# Reading nanobody swaps against a DUF2508 protein

The target is a DUF2508 domain-containing protein from Bacillota. The nanobody sits on a mostly helical surface that mixes aromatic, aliphatic and acidic side chains.

Target sequence: MPKTAAREQHVNASDLSPEQQKLLRDVLKAREEWRAAHSYFNNASDPALVDHAILLLEAAERKYMFLLKEAKAQGLTVDAF

Starting nanobody: QVQLVESGGGLVQAGGSLRLSCAVSGRTSDILLVGWFRQAPGKEREFVATIYWIFGATLYADSVKGRFTISRDTAKNMVFLQMNSLKIEDTALYYCAVIRRSRGYRVLTPDSYSYWGQGTQVTVSS

The site includes target W34, H38, F41 and N42, then a stretch where hydrophobic V50, I54, L55 and L57 lie among acidic D51, E58 and E61. Numbering is sequential along each chain, with no antibody scheme. Every structure and outcome here is a computational prediction, and none is a measurement. Each mutant is built from and compared with the reference, the best design so far.

## 1. Y52->H

Binder Y52, in CDR2, rests against target L57 and E61 and hydrogen-bonds to E61 and the E58 backbone. Histidine ranks lower. No reliable pose emerges, but the shorter side chain plausibly cannot reach the same partners.

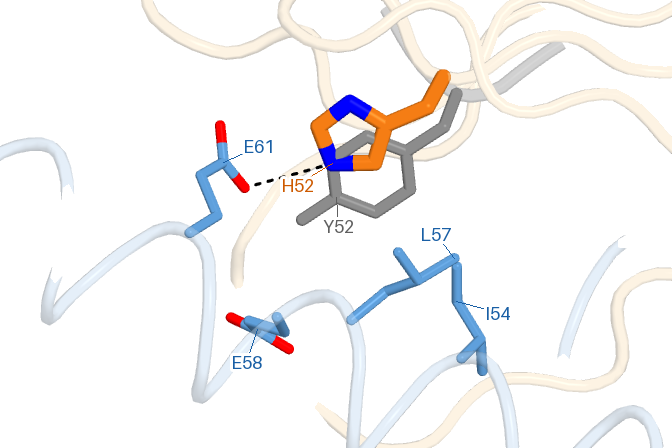
Y52->H near target I54, L57, E58 and E61, with the old side chain gray, the new one orange and target residues blue. Throughout, dashed lines are the polar contacts of just the one model drawn; only those that persist from model to model count as bonds in the text.

## 2. Y52->E/R106->K

The same tyrosine changes along with binder R106, which forms a salt bridge from CDR3 to target D51. The pair is expected to hurt, and its placement is uncertain. A carboxylate beside target E58 and E61 could be repelled, though the lysine may contribute too.

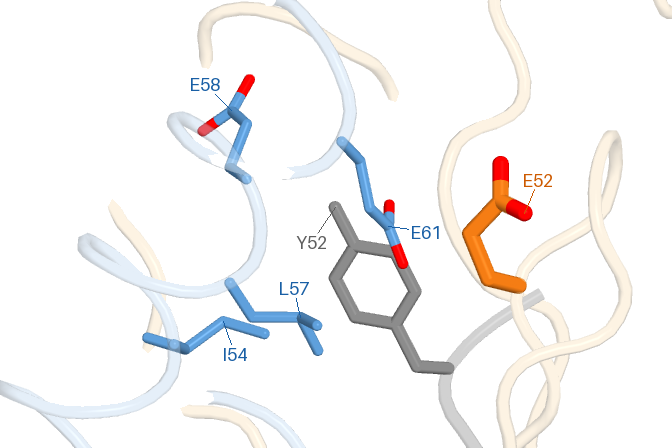
Y52->E beside target I54, L57, E58 and E61.

## 3. L33->V

Binder L33, in CDR1, leans on target I54. The swap is predicted to be neutral, so leucine stays. Valine only grazes I54, and CDR3 trades some contacts for others, which suggests that full packing here is dispensable.

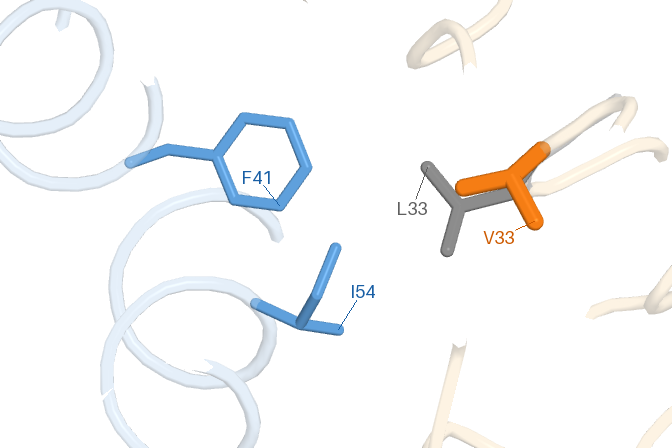
L33->V with target F41 and I54.

## 4. T58->N

Binder T58, in CDR2, hydrogen-bonds through its backbone to target N42. Asparagine comes out ahead in the prediction and joins the reference. The backbone bond is unchanged, while binder Y52 gains packing and a hydrogen bond with target W34 and loses its bond to the target E58 backbone. Any benefit may therefore be indirect, through how the loop sits.

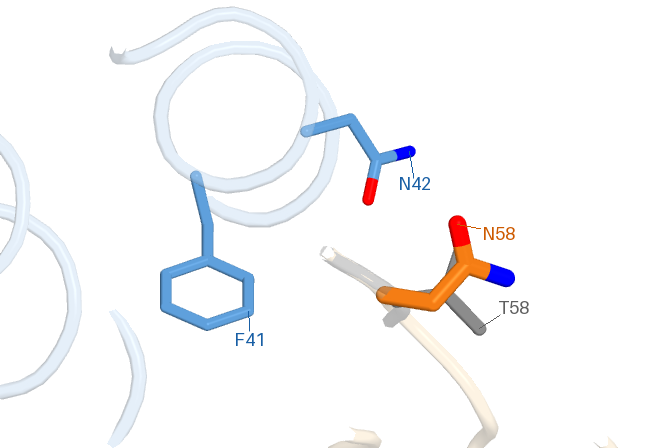
T58->N next to target F41 and N42.

## 5. R101->E/G104->M

In CDR3, binder R101 forms salt bridges with target E58 and E61, and binder G104 just brushes target L55. Predicted affinity is much lower, with no dependable pose. Reversing the charge opposite those glutamates is a likely cause, but replacing a flexible glycine could also distort the loop.

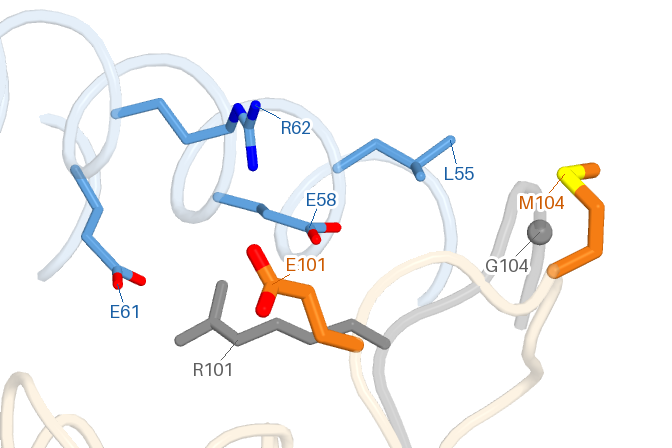
R101->E/G104->M laid onto the earlier design's pose, with target L55, E58, E61 and R62.

## 6. L32->N/A57->G

Binder L32, in CDR1, contacts target I54 and E58, while binder A57, in CDR2, nestles against target H38 and F41. This mutant ranks far lower and cannot be placed with confidence. Both swaps remove nonpolar surface, so either could be responsible.

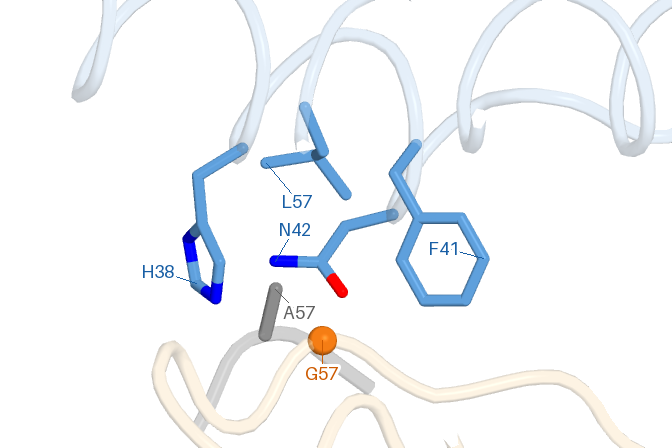
A57->G with target H38, F41, N42 and L57.

## 7. Y105->F

Binder Y105, in CDR3, lies across target I54 and L55 and hydrogen-bonds to E58. Removing its hydroxyl is predicted to be deleterious. Phenylalanine makes only a glancing contact with target D51, and binder R101 loses its salt bridge to target E58 as CDR3 contacts rearrange. The hydroxyl probably helps hold the ring in place.

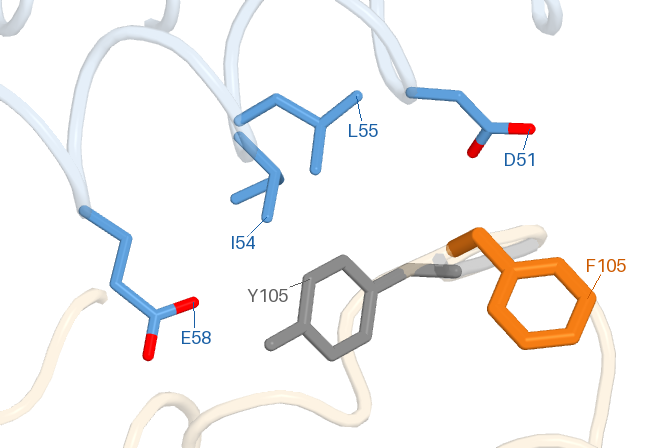
Y105->F near target D51, I54, L55 and E58.

## 8. R103->L

Binder R103, in CDR3, hardly reaches target L55. Leucine comes out behind in the prediction. Its contact is equally faint, while binder Y52 loses its hydrogen bond to target W34. Local contacts do not explain the result, though losing positive charge near an acidic surface might.

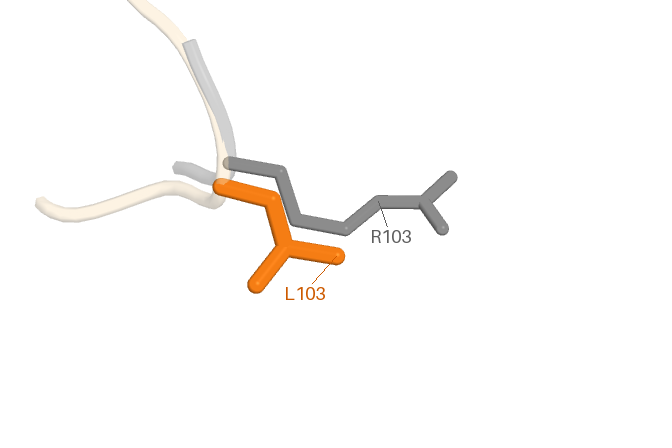
R103->L, with no target residue close enough to draw.

## 9. A57->Q

The methyl group of binder A57 sits against target H38 and F41. Glutamine is expected to hurt badly. There is no trustworthy pose, but this lone swap suggests that the space is too tight for a long polar side chain.

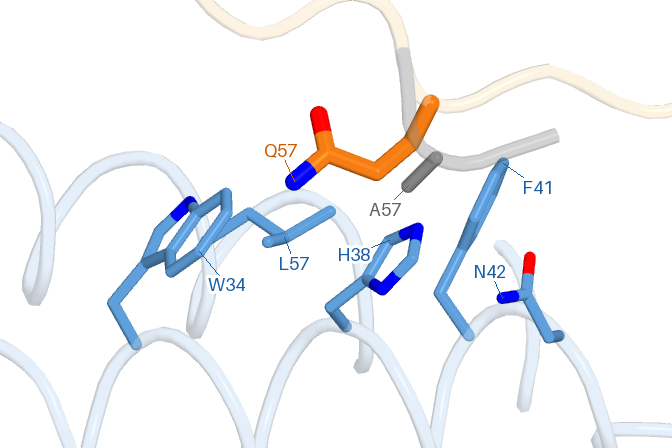
A57->Q among target W34, H38, F41, N42 and L57.

## 10. V34->I/A57->S

Binder V34, in CDR1, has no consistent target contact, whereas A57 touches target H38 and F41. Predicted affinity is lower. Serine keeps that packing and adds a hydrogen bond to H38, but binder Y52 loses its hold on target W34. Burying a hydroxyl may cost more than the bond returns, or the isoleucine, still without a steady contact, may shift the loops.

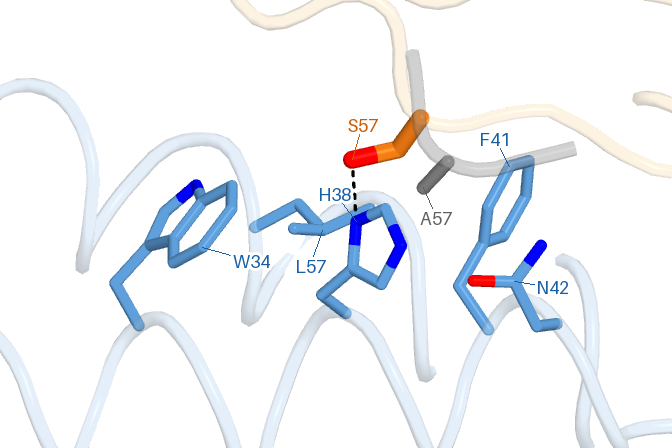
A57->S with target W34, H38, F41, N42 and L57.

## 11. Y52->I/N58->T

In the reference, binder Y52 touches target W34, H38, L57 and E61 and hydrogen-bonds to W34 and E61. Binder N58 makes the backbone bond to target N42. The mutant falls far behind in the prediction, and its pose is unresolved. Threonine undoes an earlier gain, and isoleucine lacks both ring and hydroxyl, so both probably contribute.

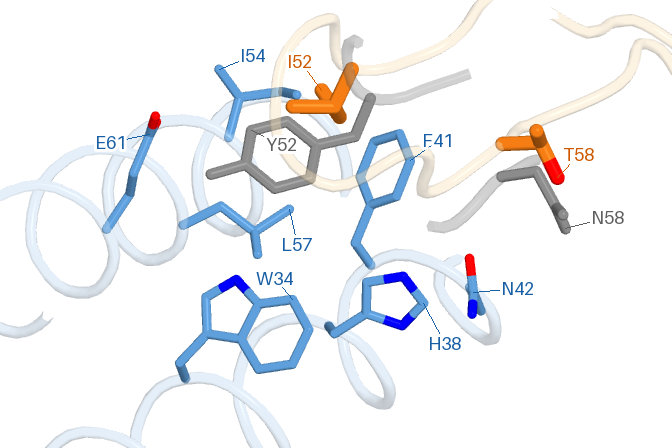
Y52->I/N58->T with target residues including W34, H38, N42, L57 and E61.

## 12. F55->G/V107->S

Binder F55, in CDR2, covers target W34, H38 and M65. Binder V107, in CDR3, touches target V50 and I54, and its backbone bonds to D51. Predicted affinity is much higher, and both swaps enter the reference.

The backbone of binder G55 now hydrogen-bonds to target H38, while S107 only skims target V50. Binder I54 moves from target E61 to W34, and binder R106 gains a backbone bond to target D51. Smaller side chains may let the loops settle better, but neither swap can be credited alone.

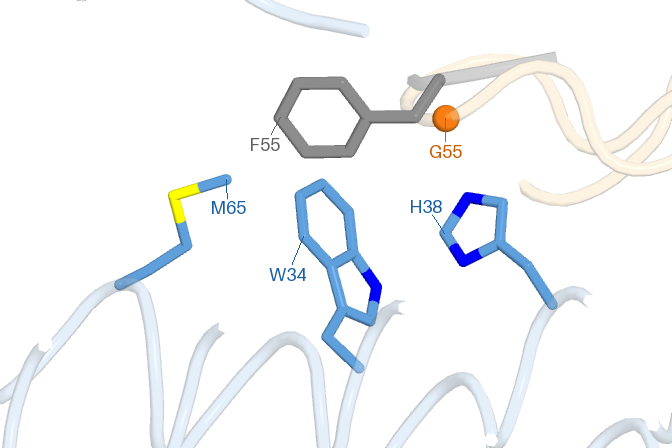
F55->G beside target W34, H38 and M65.

## 13. T50->Q/N58->Y

Binder T50, in CDR2, touches target F41, and the backbone of binder N58 bonds to target N42. The pair is predicted to be strongly deleterious. Both contacts survive, but binder L33 leaves target F41, and binder R106 loses its salt bridge to target D51 and its packing against target I54. The added bulk may disturb the fit at a distance.

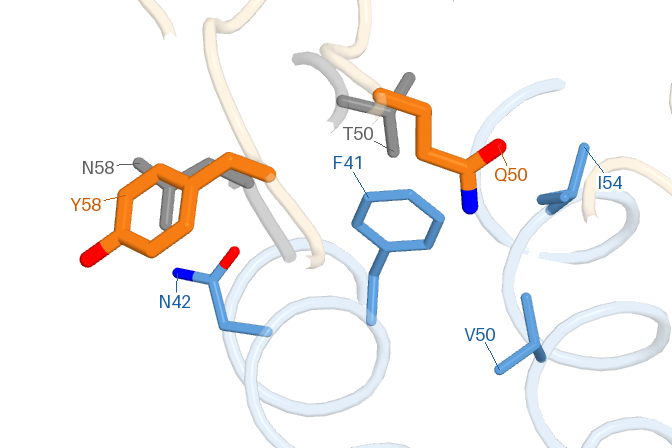
T50->Q/N58->Y with target F41, N42, V50 and I54.

## 14. I54->S/S102->G

Binder I54, in CDR2, rests on target W34, while binder S102, in CDR3, scarcely meets target E58. The mutant ranks about the same, and the reference stands. Serine keeps the W34 contact and hydrogen-bonds to target E61, and the glycine backbone bonds to E58. Loss of the salt bridge between binder R106 and target D51 may offset these gains.

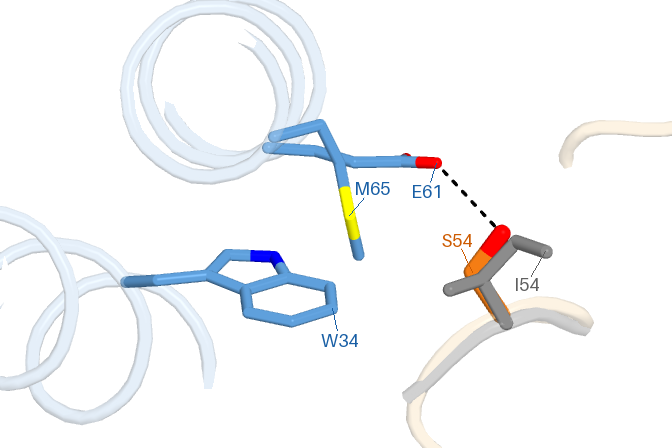
Binder I54->S near target W34, E61 and M65.

## 15. Y105->Q

In the current reference, binder Y105 lies against target D51. Glutamine ranks lower. It finds no lasting contact, and the links from binder G55 to target H38 and from the binder R106 side chain to target D51 are lost. The tyrosine may help organize the interface beyond its own contact.

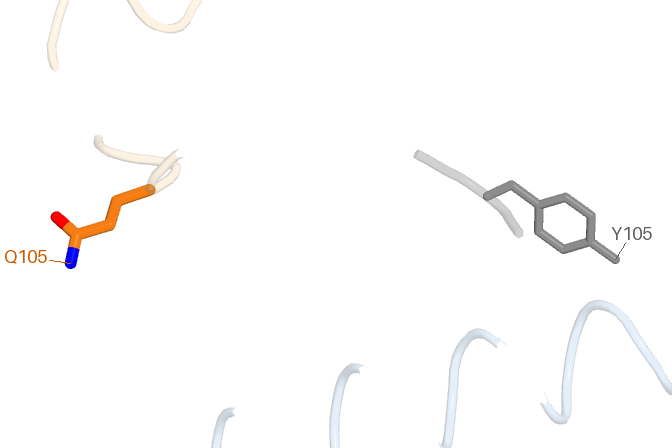
Y105->Q with the old binder laid onto the new pose and no target residue close enough to draw.

## 16. A57->T/S107->W

Binder A57 fits against target H38 and F41, and binder S107 lightly touches target V50. Together the swaps are expected to hurt severely, and no convincing pose results. Either the branched threonine or the large tryptophan could crowd the interface.

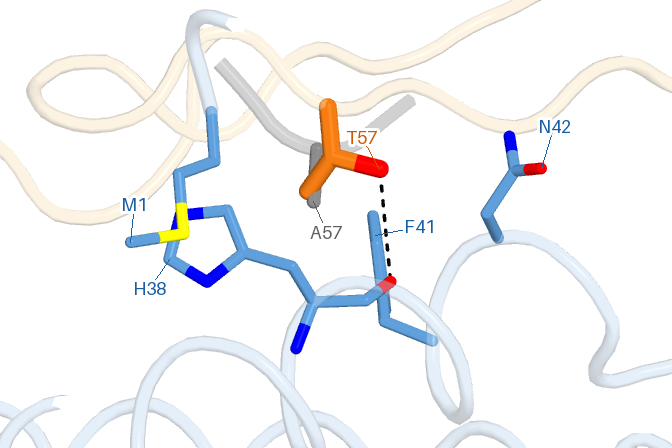
A57->T with target M1, H38, F41 and N42.

## 17. S102->G/R106->Y

Binder S102 grazes target E58. Binder R106 forms salt bridges with target D51 and E58, touches target I54 and bonds to D51 through its backbone. The combination is predicted to be beneficial and becomes the reference.

Tyrosine keeps the backbone bond, spreads over target I54, L55 and E58, and hydrogen-bonds to E58, as does the glycine backbone. Broader packing plausibly makes up for the lost salt bridges. S102->G also appears in the neutral mutant 14, but neither mutant isolates its effect.

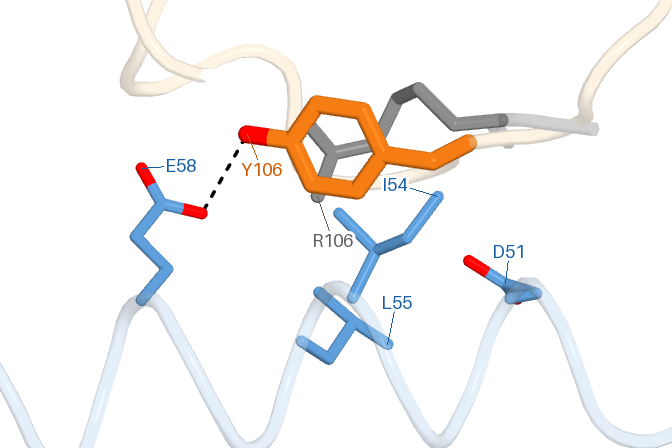
R106->Y against target D51, I54, L55 and E58.

## 18. G55->S/Y106->V

Binder G55 now only brushes target W34 and H38, while binder Y106 covers target I54, L55 and E58 and bonds to D51 and E58. This mutant comes out far behind in the prediction. Valine retains only the backbone bond to D51. Serine touches target W34 and F81, and binder Y52 loses W34. Lost aromatic packing and crowding around W34 are both plausible causes.

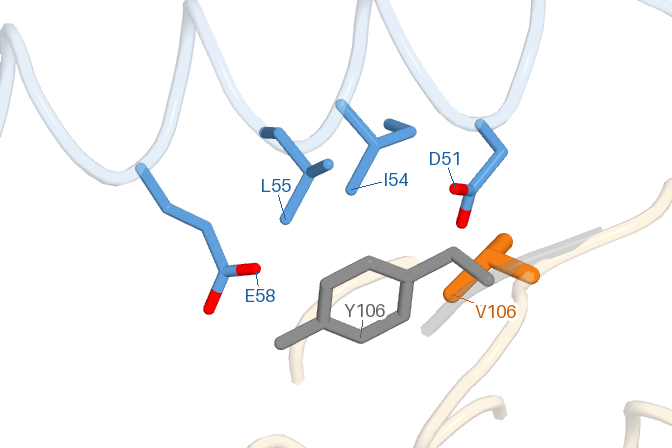
Y106->V with target D51, I54, L55 and E58.

## The best design and what the target wants

Mutant 17 is the best overall. It carries F55->G/T58->N/S102->G/R106->Y/V107->S, ranks far higher than the start, and has a confidently predicted interface.

Its sequence: QVQLVESGGGLVQAGGSLRLSCAVSGRTSDILLVGWFRQAPGKEREFVATIYWIGGANLYADSVKGRFTISRDTAKNMVFLQMNSLKIEDTALYYCAVIRRGRGYYSLTPDSYSYWGQGTQVTVSS

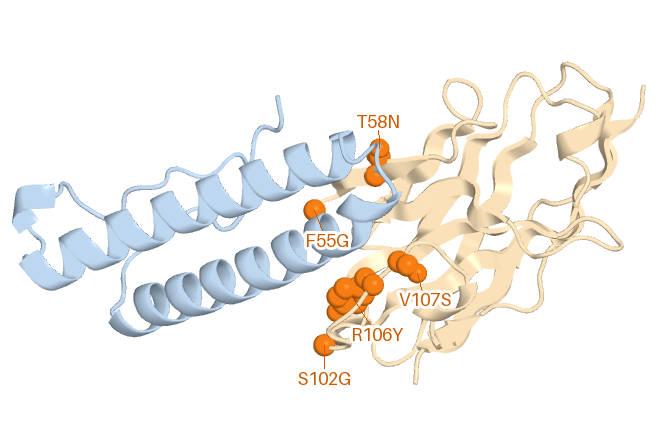
The whole final complex, with the target pale blue, the binder pale orange and side chains that differ from the start as orange spheres.

In CDR2, the predictions favor tyrosine at binder position 52, where it packs and hydrogen-bonds between target W34 and E61. They favor alanine at 57, against target H38 and F41, and asparagine over threonine at 58, beside target N42. Glycine at binder 55 and serine at 107 are favored as a pair. Binder L32, L33, I54, L59 and L108 supply the surrounding packing, with some apparent tolerance at 33 and 54.

In CDR3, they favor keeping binder R101 opposite target E61, along with R103 and Y105. Glycine at 102 together with tyrosine at 106 suits the mixed surface of target D51, I54, L55 and E58, offering both hydrogen bonds and aromatic packing.

The predictions argue against acidic binder residues facing the target's glutamates, replacing the interface tyrosines, exchanging A57, and adding bulk at binder 50, 55, 58 or 107. Much of that evidence comes from paired swaps, so the firmest preferences are for binder Y52, A57, N58, R103 and Y105, each tested alone.